# Nanobody interface with an SDR family oxidoreductase

Target, a gammaproteobacterial SDR family NAD(P)-dependent oxidoreductase: MILFGKKDQPSRNAYAVVTGAGSGIGRSFAVELAKRGGSVVCADINLEAAEETVTLLEQQGAKAFAMRCDVGDAEQVNHLAETAEILFGHPVTLVINNA

Starting nanobody: EVQLVESGGGLVQAGDSLRLSCTASGRTSSFSTRAWFRQAPGKEREFVSVIRLRTGRTDYADSVRGRFSISADSAKNTVYLQMNSLKPEDTAVYYCAVYEFAGRYARYYEGLAAHWGQGTQVTVSS

Predicted starting complex, target first:
């Protein structure tokens, strides 16, 4: 699922956070964002799964980061957002709330 | 909770070697990256080395590259810092840290560490 916000070509050169990125549709979003020139934080409650996704992105030459996040925990979600901006060195431009 | 315990510090002579250990206990499933930092008297804490546990990939501060080596023993939940060719400027309290993120291009800023150990003193006399 792609969140509204920057709907017109939001996936090109994005600084994106994808939740539920460790498998399934979330992983597919992360891979596609990387193919479109994006930098991606792959978040999942299962950190190992998020790291698997990051390995795929890194094999494409993308700047990607894995992070554990339980989207049911507001403090973890805020921490994810803050950490992502520091890791990017740029504000987040796209959020895919797939979890 | 996560506890980090460093050990292996001590007083050595310039040119000697020393191996530090950092053993983690508690819930470690959220952490994919272990790092060493150090703080000399009157200075800010600085990055020394990092290891990504899943891949074994490592990185080092330029000041220690070629002299220090980080490794992990997953069975013991322990990370080591082998310090060779020690110099007086390596004198510091050495701290172990863990991070909740990993990536090839990650920058392991002090303020992003999730947990810290208590530190172990290394003193290198000339």
């Amino acid at each position: 699922m792609i969140l509204f916000g920057k709907k017109d070509q939001p996936s090109r050169n994005a600084y994106a956070v994808v939740t539920g990125a460790g498998s399934g549709i979330g992983r597919s979003f992360a891979v596609e964002l990387a193919k479109r020139g994006g930098s991606v934080v792959c978040a999942d409650i299962n950190l190992e799964a998020a790291e698997e996704t990051v390995t795929l992105l890194e094999q494409q030459g993308a700047k990607a980061f894995a992070m554990r996040c339980d989207v049911g925990d507001a403090e973890q979600v805020n921490h994810l957002a803050e950490t992502a901006e520091i890791l990017f060195g740029h504000p987040v431009t796209l959020v895919i709330n797939n979890a | 909770e996560v506890q980090l315990v460093e050990s292996g510090g001590g007083l050595v002579q310039a040119g000697d070697s020393l191996r530090l250990s950092c053993t983690a206990s508690g819930r470690t499933s959220s952490f994919s990256t272990r790092a060493w930092f150090r703080q000399a008297p009157g200075k800010e804490r600085e990055f020394v080395s990092v290891i990504r546990l899943r891949t074994g990939r490592t990185d080092y501060a330029d000041s220690v590259r070629g002299r220090f080596s980080i490794s992990a023993d997953s069975a013991k939940n322990t990370v080591y810092l082998q310090m060779n060719s020690l110099k007086p400027e390596d004198t510091a309290v050495y701290y172990c840290a863990v991070y909740e993120f990993a990536g090839r291009y990650a920058r392991y800023y002090e303020g992003l560490a999730a947990h810290w150990g208590q530190g172990t003193q290394v003193t290198v006399s000339s």

The site on the target spans an acidic helix (L47 to E58), a strand (A64 to R68) with K63 just before it, and a second helix bearing H79, T83, I86 and L87. All structures and effects on binding here come from a structure prediction model, so they are presumably sensible estimates but are not measurements.

Numbering is sequential along each chain and follows no antibody scheme. Residues belong to the binder unless labelled as the target's. Each mutant is made from and compared with the working design, the best so far, initially the starting nanobody.

## CDR3 against the strand and second helix

The first mutant combines F101L and Y105L. F101 rests on target M67 and L87, and Y105 on target K63 and F65. By the score, the pair is far inferior. L101 only grazes its surroundings and L105 keeps just target F65, although L112 gains target T83. Leucines probably cover this surface less fully than aromatic rings do.

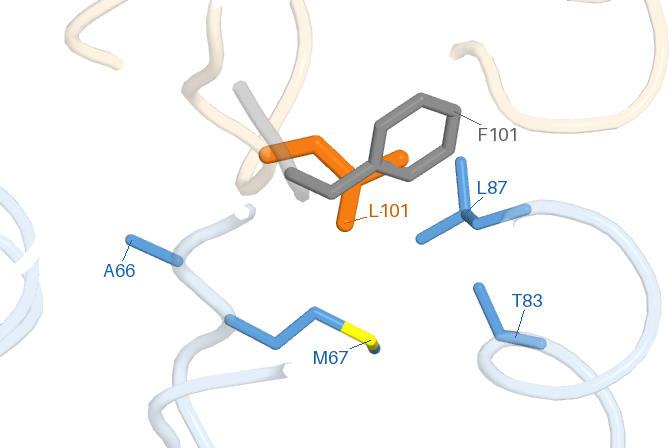
F101L, with the old side chain in gray, the new in orange, and target A66, M67, T83 and L87 in blue. Only one of the repeated predictions is pictured each time, with dashes for its possible hydrogen bonds; the text follows the consensus of the predictions, so the two can differ.

E100L replaces a glutamate that hydrogen-bonds to target H79. This mutant is far inferior to the working design. The leucine lies against the histidine but cannot form the hydrogen bond, a small local change that does not by itself explain so large a drop.

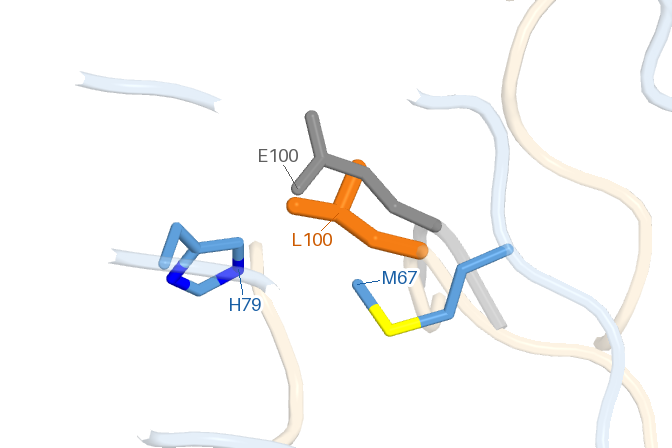
E100L beside target M67 and H79.

## CDR2 and the acidic helix

R52Q alters an arginine salt-bridged to target E58, while Y105R replaces the ring on target K63 and F65. The result is far inferior by the score. Q52 hardly reaches target E58, and the R104 backbone loses its hydrogen bond to that residue. R105 keeps both neighbours but brings positive charge near target K63. Lost attraction and added repulsion could each contribute.

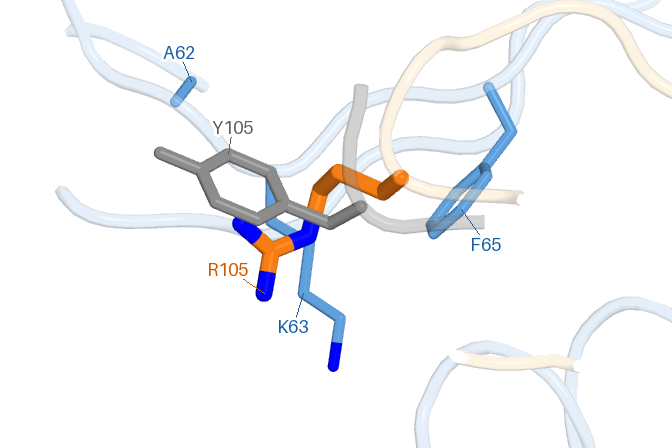
Y105R with target A62, K63 and F65.

R54D comes with F101Y. R54 forms a salt bridge with target E51 and a hydrogen bond with target T55, and F101 sits on target M67 and L87. The score rates this mutant inferior. Y101 retains those contacts and adds target T83, whereas D54 places a carboxylate beside target E51. Repulsion is a plausible cause, though the substitutions are not tested separately.

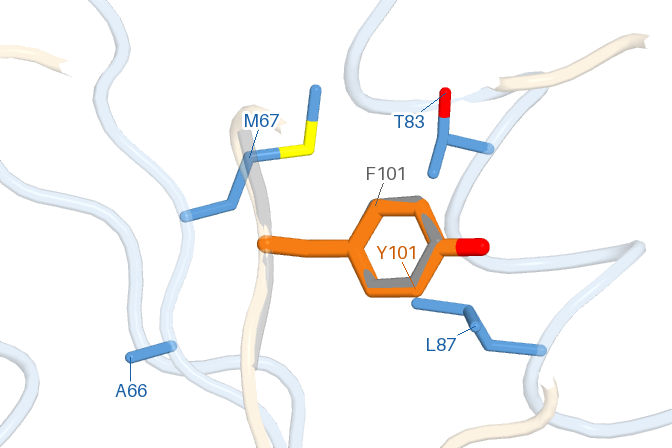
F101Y among target A66, M67, T83 and L87.

S29E changes a CDR1 serine that brushes target L47, and R52I changes the arginine paired with target E58. Together they prove far inferior. E29 stays as peripheral as the serine, while I52 has no stable contact with the target, which points to the missing salt bridge.

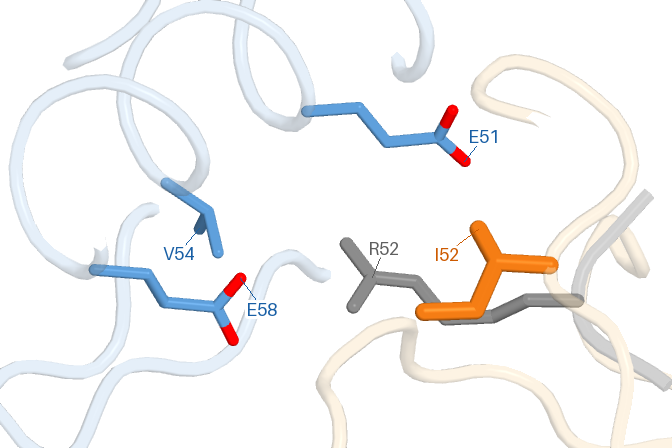
R52I near target E51, V54 and E58.

R52K, made alone, exchanges that same partner of target E58 for another positive residue. By the score it is far inferior. K52 scarcely meets the glutamate, and a new salt bridge from R54 to target E48 does not compensate. Charge alone seems insufficient at 52, where arginine's longer reach and forked hydrogen-bonding group probably matter.

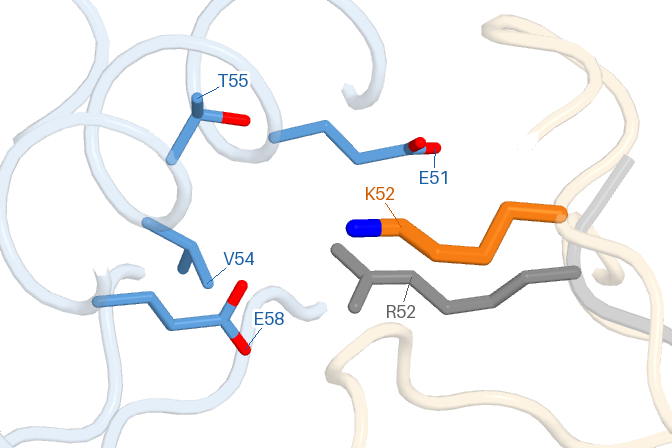
R52K facing target E51, V54, T55 and E58.

## The loops along the acidic helix and strand

S32P, A102P and A106I are made together. S32 touches target L47 and hydrogen-bonds to target E51. A102 lies on target E51 and shares a backbone hydrogen bond with target A66, while A106 has no lasting contact. The mutant is far inferior, and the model cannot place it reliably. Proline lacks a backbone NH and restricts loop shape, so it may disrupt the pairing with the strand, but no single substitution can be blamed.

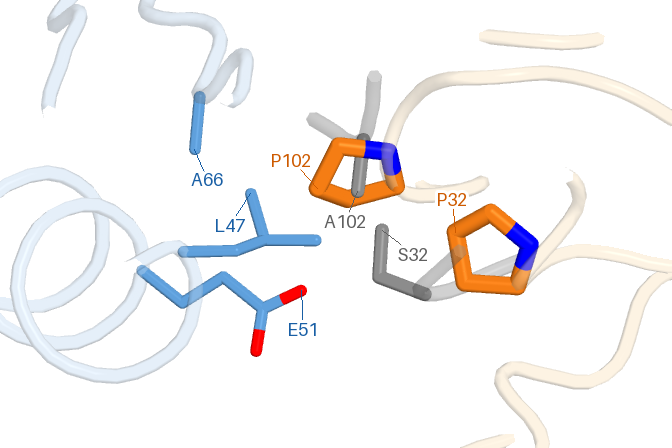
A102P and S32P with target L47, E51 and A66.

F31Y and G103E change two lightly engaged residues: F31 skims target L47, and G103 skims target E58, A64 and F65. The score puts the pair far below the working design. Its binding geometry is uncertain, leaving no contacts to interpret. A glutamate at 103 might crowd the strand or repel target E58.

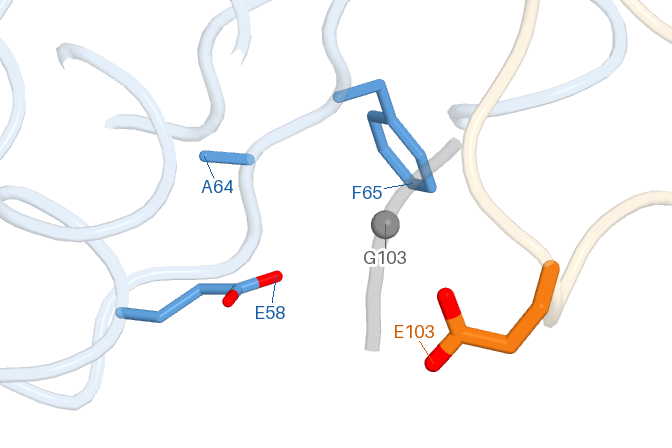
G103E, laid onto the earlier design's pose, with target E58, A64 and F65.

Y109L replaces a CDR3 tyrosine in glancing contact with target I86. It is inferior by the score. L109 only brushes target F65 and L87, and F101 loses target M67, although R104 gains a hydrogen bond to the backbone of target E58. The ring may help position the rest of the loop.

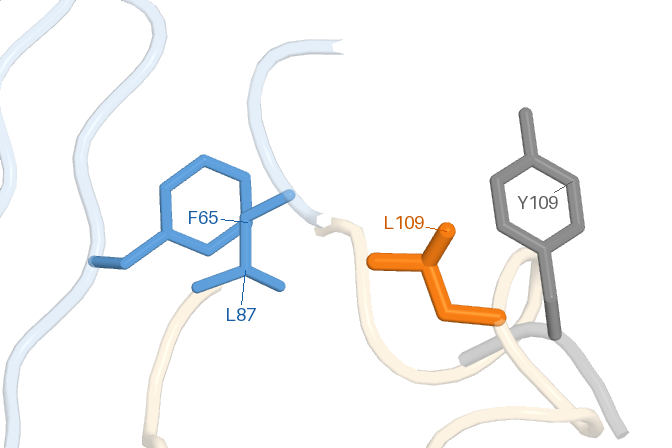
Y109L near target F65 and L87, with the old binder laid onto the new pose.

R57K changes the other arginine salt-bridged to target E58, and G103L adds a side chain where glycine grazes target E58, A64 and F65. This combination comes out far inferior, with no dependable placement on the target. Shorter reach at 57 and crowding at 103 are both possible reasons.

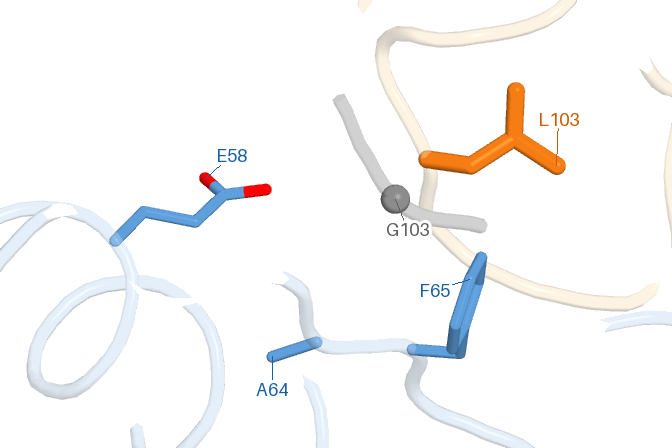
G103L beside target E58, A64 and F65.

S30M, R54E and Y105L involve all three loops. S30 lightly touches target L47 and R68, R54 bonds to target E51 and T55, and Y105 covers target K63 and F65. The mutant is far inferior by the score, and its predicted complex is unreliable. As with R54D, an acid facing the acidic helix is a suspect, but so is the loss of the ring at 105.

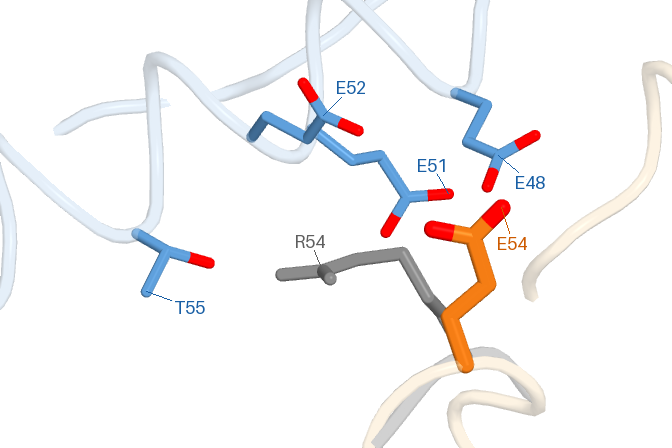
R54E, laid onto the earlier design's pose, with target E48, E51, E52 and T55.

Y105R again replaces the ring on target K63 and F65, now with R107K at a position lacking stable contact. The score is essentially unchanged, and the working design is retained. R105 touches target K63 and hydrogen-bonds to the backbone of target G61, K107 grazes target L87, and F101 loses target M67. Gains and losses may cancel. This tolerance suggests that R52Q was the larger problem in the earlier mutant containing Y105R.

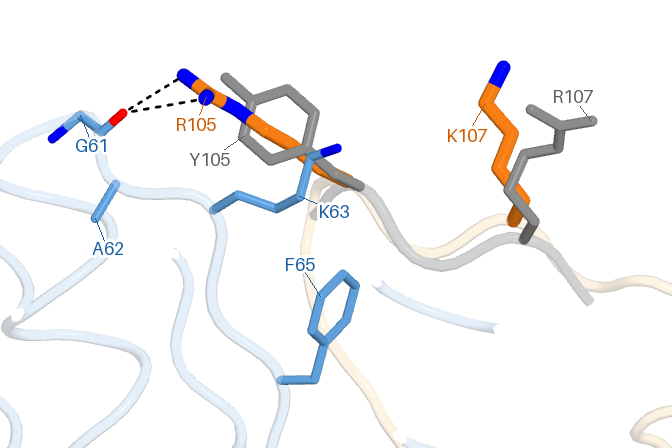
Y105R and R107K with target G61, A62, K63 and F65.

R52K is combined with A102V and Y109F. Beforehand, R52 pairs with target E58, A102 meets target E51 and A66, and Y109 brushes target I86. The outcome is inferior by the score. V102 keeps the backbone bond and adds target L47, and F109 settles on target I86 and L87. However, K52 disengages and the R104 backbone loses its bond to target E58. The added packing may soften the large penalty of R52K alone.

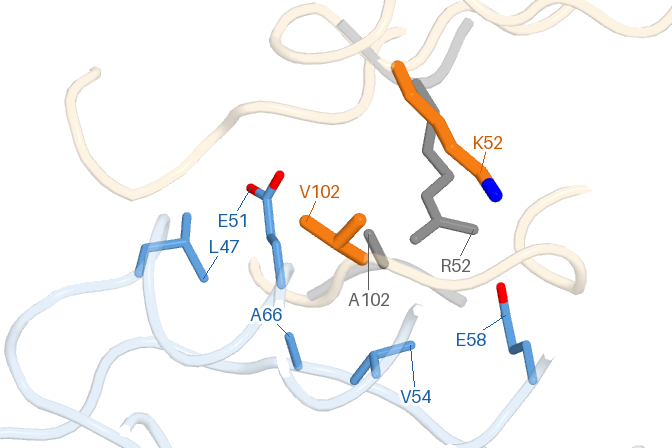
A102V and R52K with target L47, E51, V54, E58 and A66.

## The edges of the site near target L47, H79 and I86

S30G removes a side chain that skims target L47 and R68, and G111Q adds one where there is no steady contact. This mutant is superior by the score and becomes the working design. G30 keeps the same light contacts, Q111 lies against target I86, and L112 gains target T83. Fuller coverage of the second helix is a likely reason, though flexibility at 30 could also help.

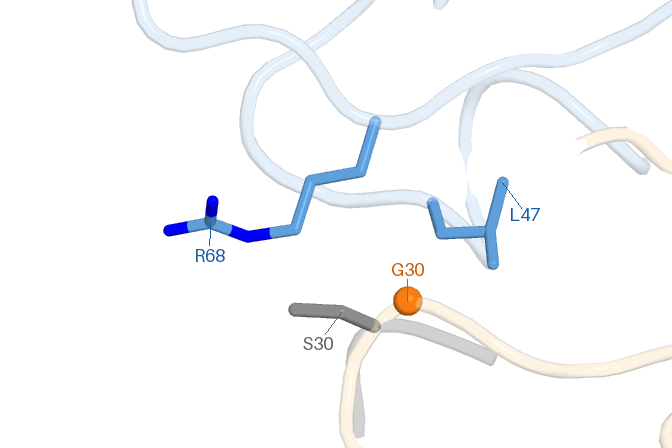
S30G beside target L47 and R68.

E100P replaces the glutamate that, in this working design, both leans on and hydrogen-bonds to target H79. The mutant is superior, and proline is carried forward. P100 touches the histidine without the hydrogen bond, so that bond is dispensable here. The contacts do not explain the gain, but proline may favor a suitable shape at the base of CDR3.

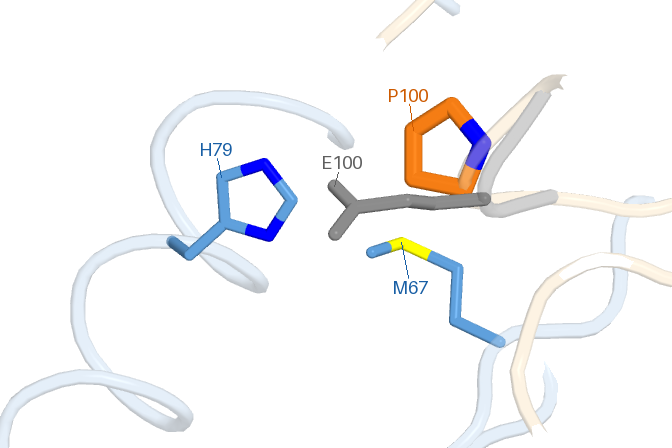
E100P with target M67 and H79.

G30S restores serine near target L47 and R68, alongside R104L and E110A. R104 lies against target E58 and bonds to it through its own backbone, while E110 has no persistent contact. By the score, the mutant is far inferior. No trustworthy complex emerges, so the cause is unresolved, though removing a positive side chain beside target E58 is a candidate.

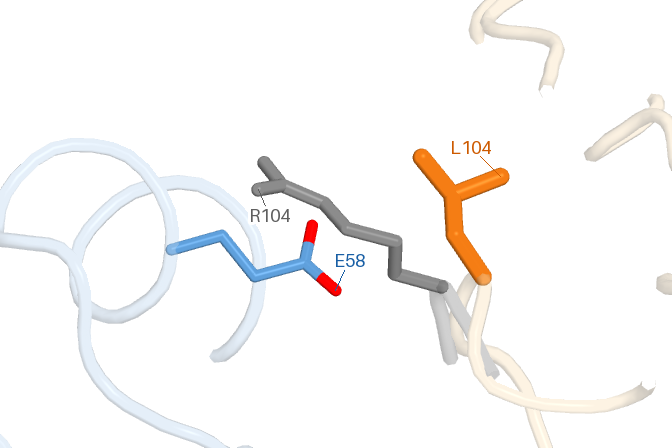
R104L next to target E58.

S32A, R54I and P100L are introduced together. In the working design, S32 hydrogen-bonds to target E51, and P100 touches target H79. R54 lies along target E48, E51 and E52 and hydrogen-bonds to target T55. The score ranks this mutant superior, and all three substitutions are kept. A32 rests on target L47, I54 on target E48 and E51, and L100 on target H79. R52 gains a salt bridge to target E51, perhaps because that glutamate is freed from other partners. Leucine at 100 fared badly in the starting nanobody, so either its effect depends on context or the other substitutions outweigh it.

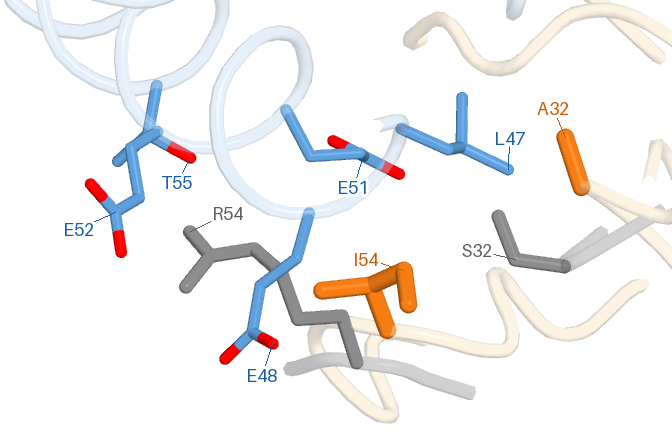
R54I and S32A with target L47, E48, E51, E52 and T55.

L100Q changes the leucine on target H79, and Y105F removes the hydroxyl from the ring on target K63 and F65. The mutant is about level by the score and is not adopted. Q100 hydrogen-bonds to target H79, F105 keeps only target K63, and Y109 loses its packing against target I86. The new polar contact may offset the reduced packing.

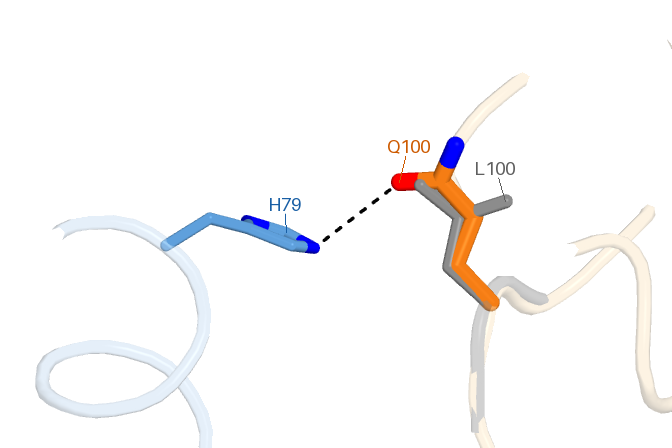
L100Q beside target H79.

## The whole interface

The best design carries S30G, S32A, R54I, E100L and G111Q. It is far superior to the start by the score, and its interface is predicted with confidence.

Final sequence: EVQLVESGGGLVQAGDSLRLSCTASGRTSGFATRAWFRQAPGKEREFVSVIRLITGRTDYADSVRGRFSISADSAKNTVYLQMNSLKPEDTAVYYCAVYLFAGRYARYYEQLAAHWGQGTQVTVSS

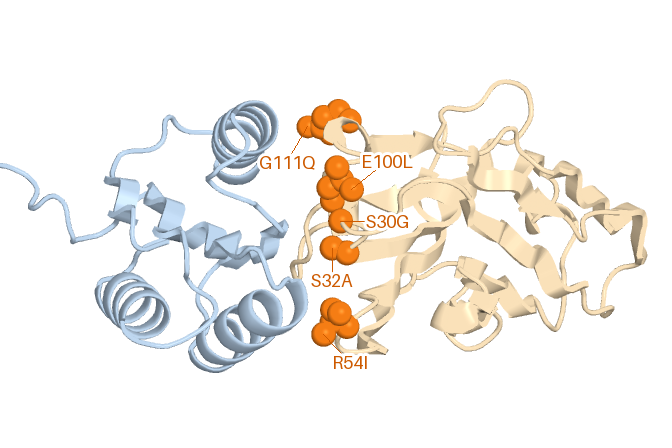
The final complex, with the target in pale blue, the binder in pale orange, and side chains that differ from the start as orange spheres.

On the acidic helix, the predictions favor arginine at 52, bridging target E51 and E58, and even lysine is a poor replacement. R57 and R104 also engage target E58 and seem worth keeping, though neither is changed alone. Nearby, nonpolar A32 and I54 are favored as part of a combination.

Along the strand and second helix, the favored pattern is a backbone hydrogen bond from 102 to target A66, aromatic rings at 101 and 109, and leucine at 112. These side chains cover target F65, M67, I86 and L87. Position 105 tolerates tyrosine, phenylalanine or arginine in some combinations, while the best residue at 100 appears to depend on the rest of the design.

The predictions argue against replacing R52 or putting leucine at 109. With less certainty, because the evidence comes from combined substitutions, they also disfavor acids at 54, leucine at 101 or 105, bulky side chains at 103, and proline at 32 or 102.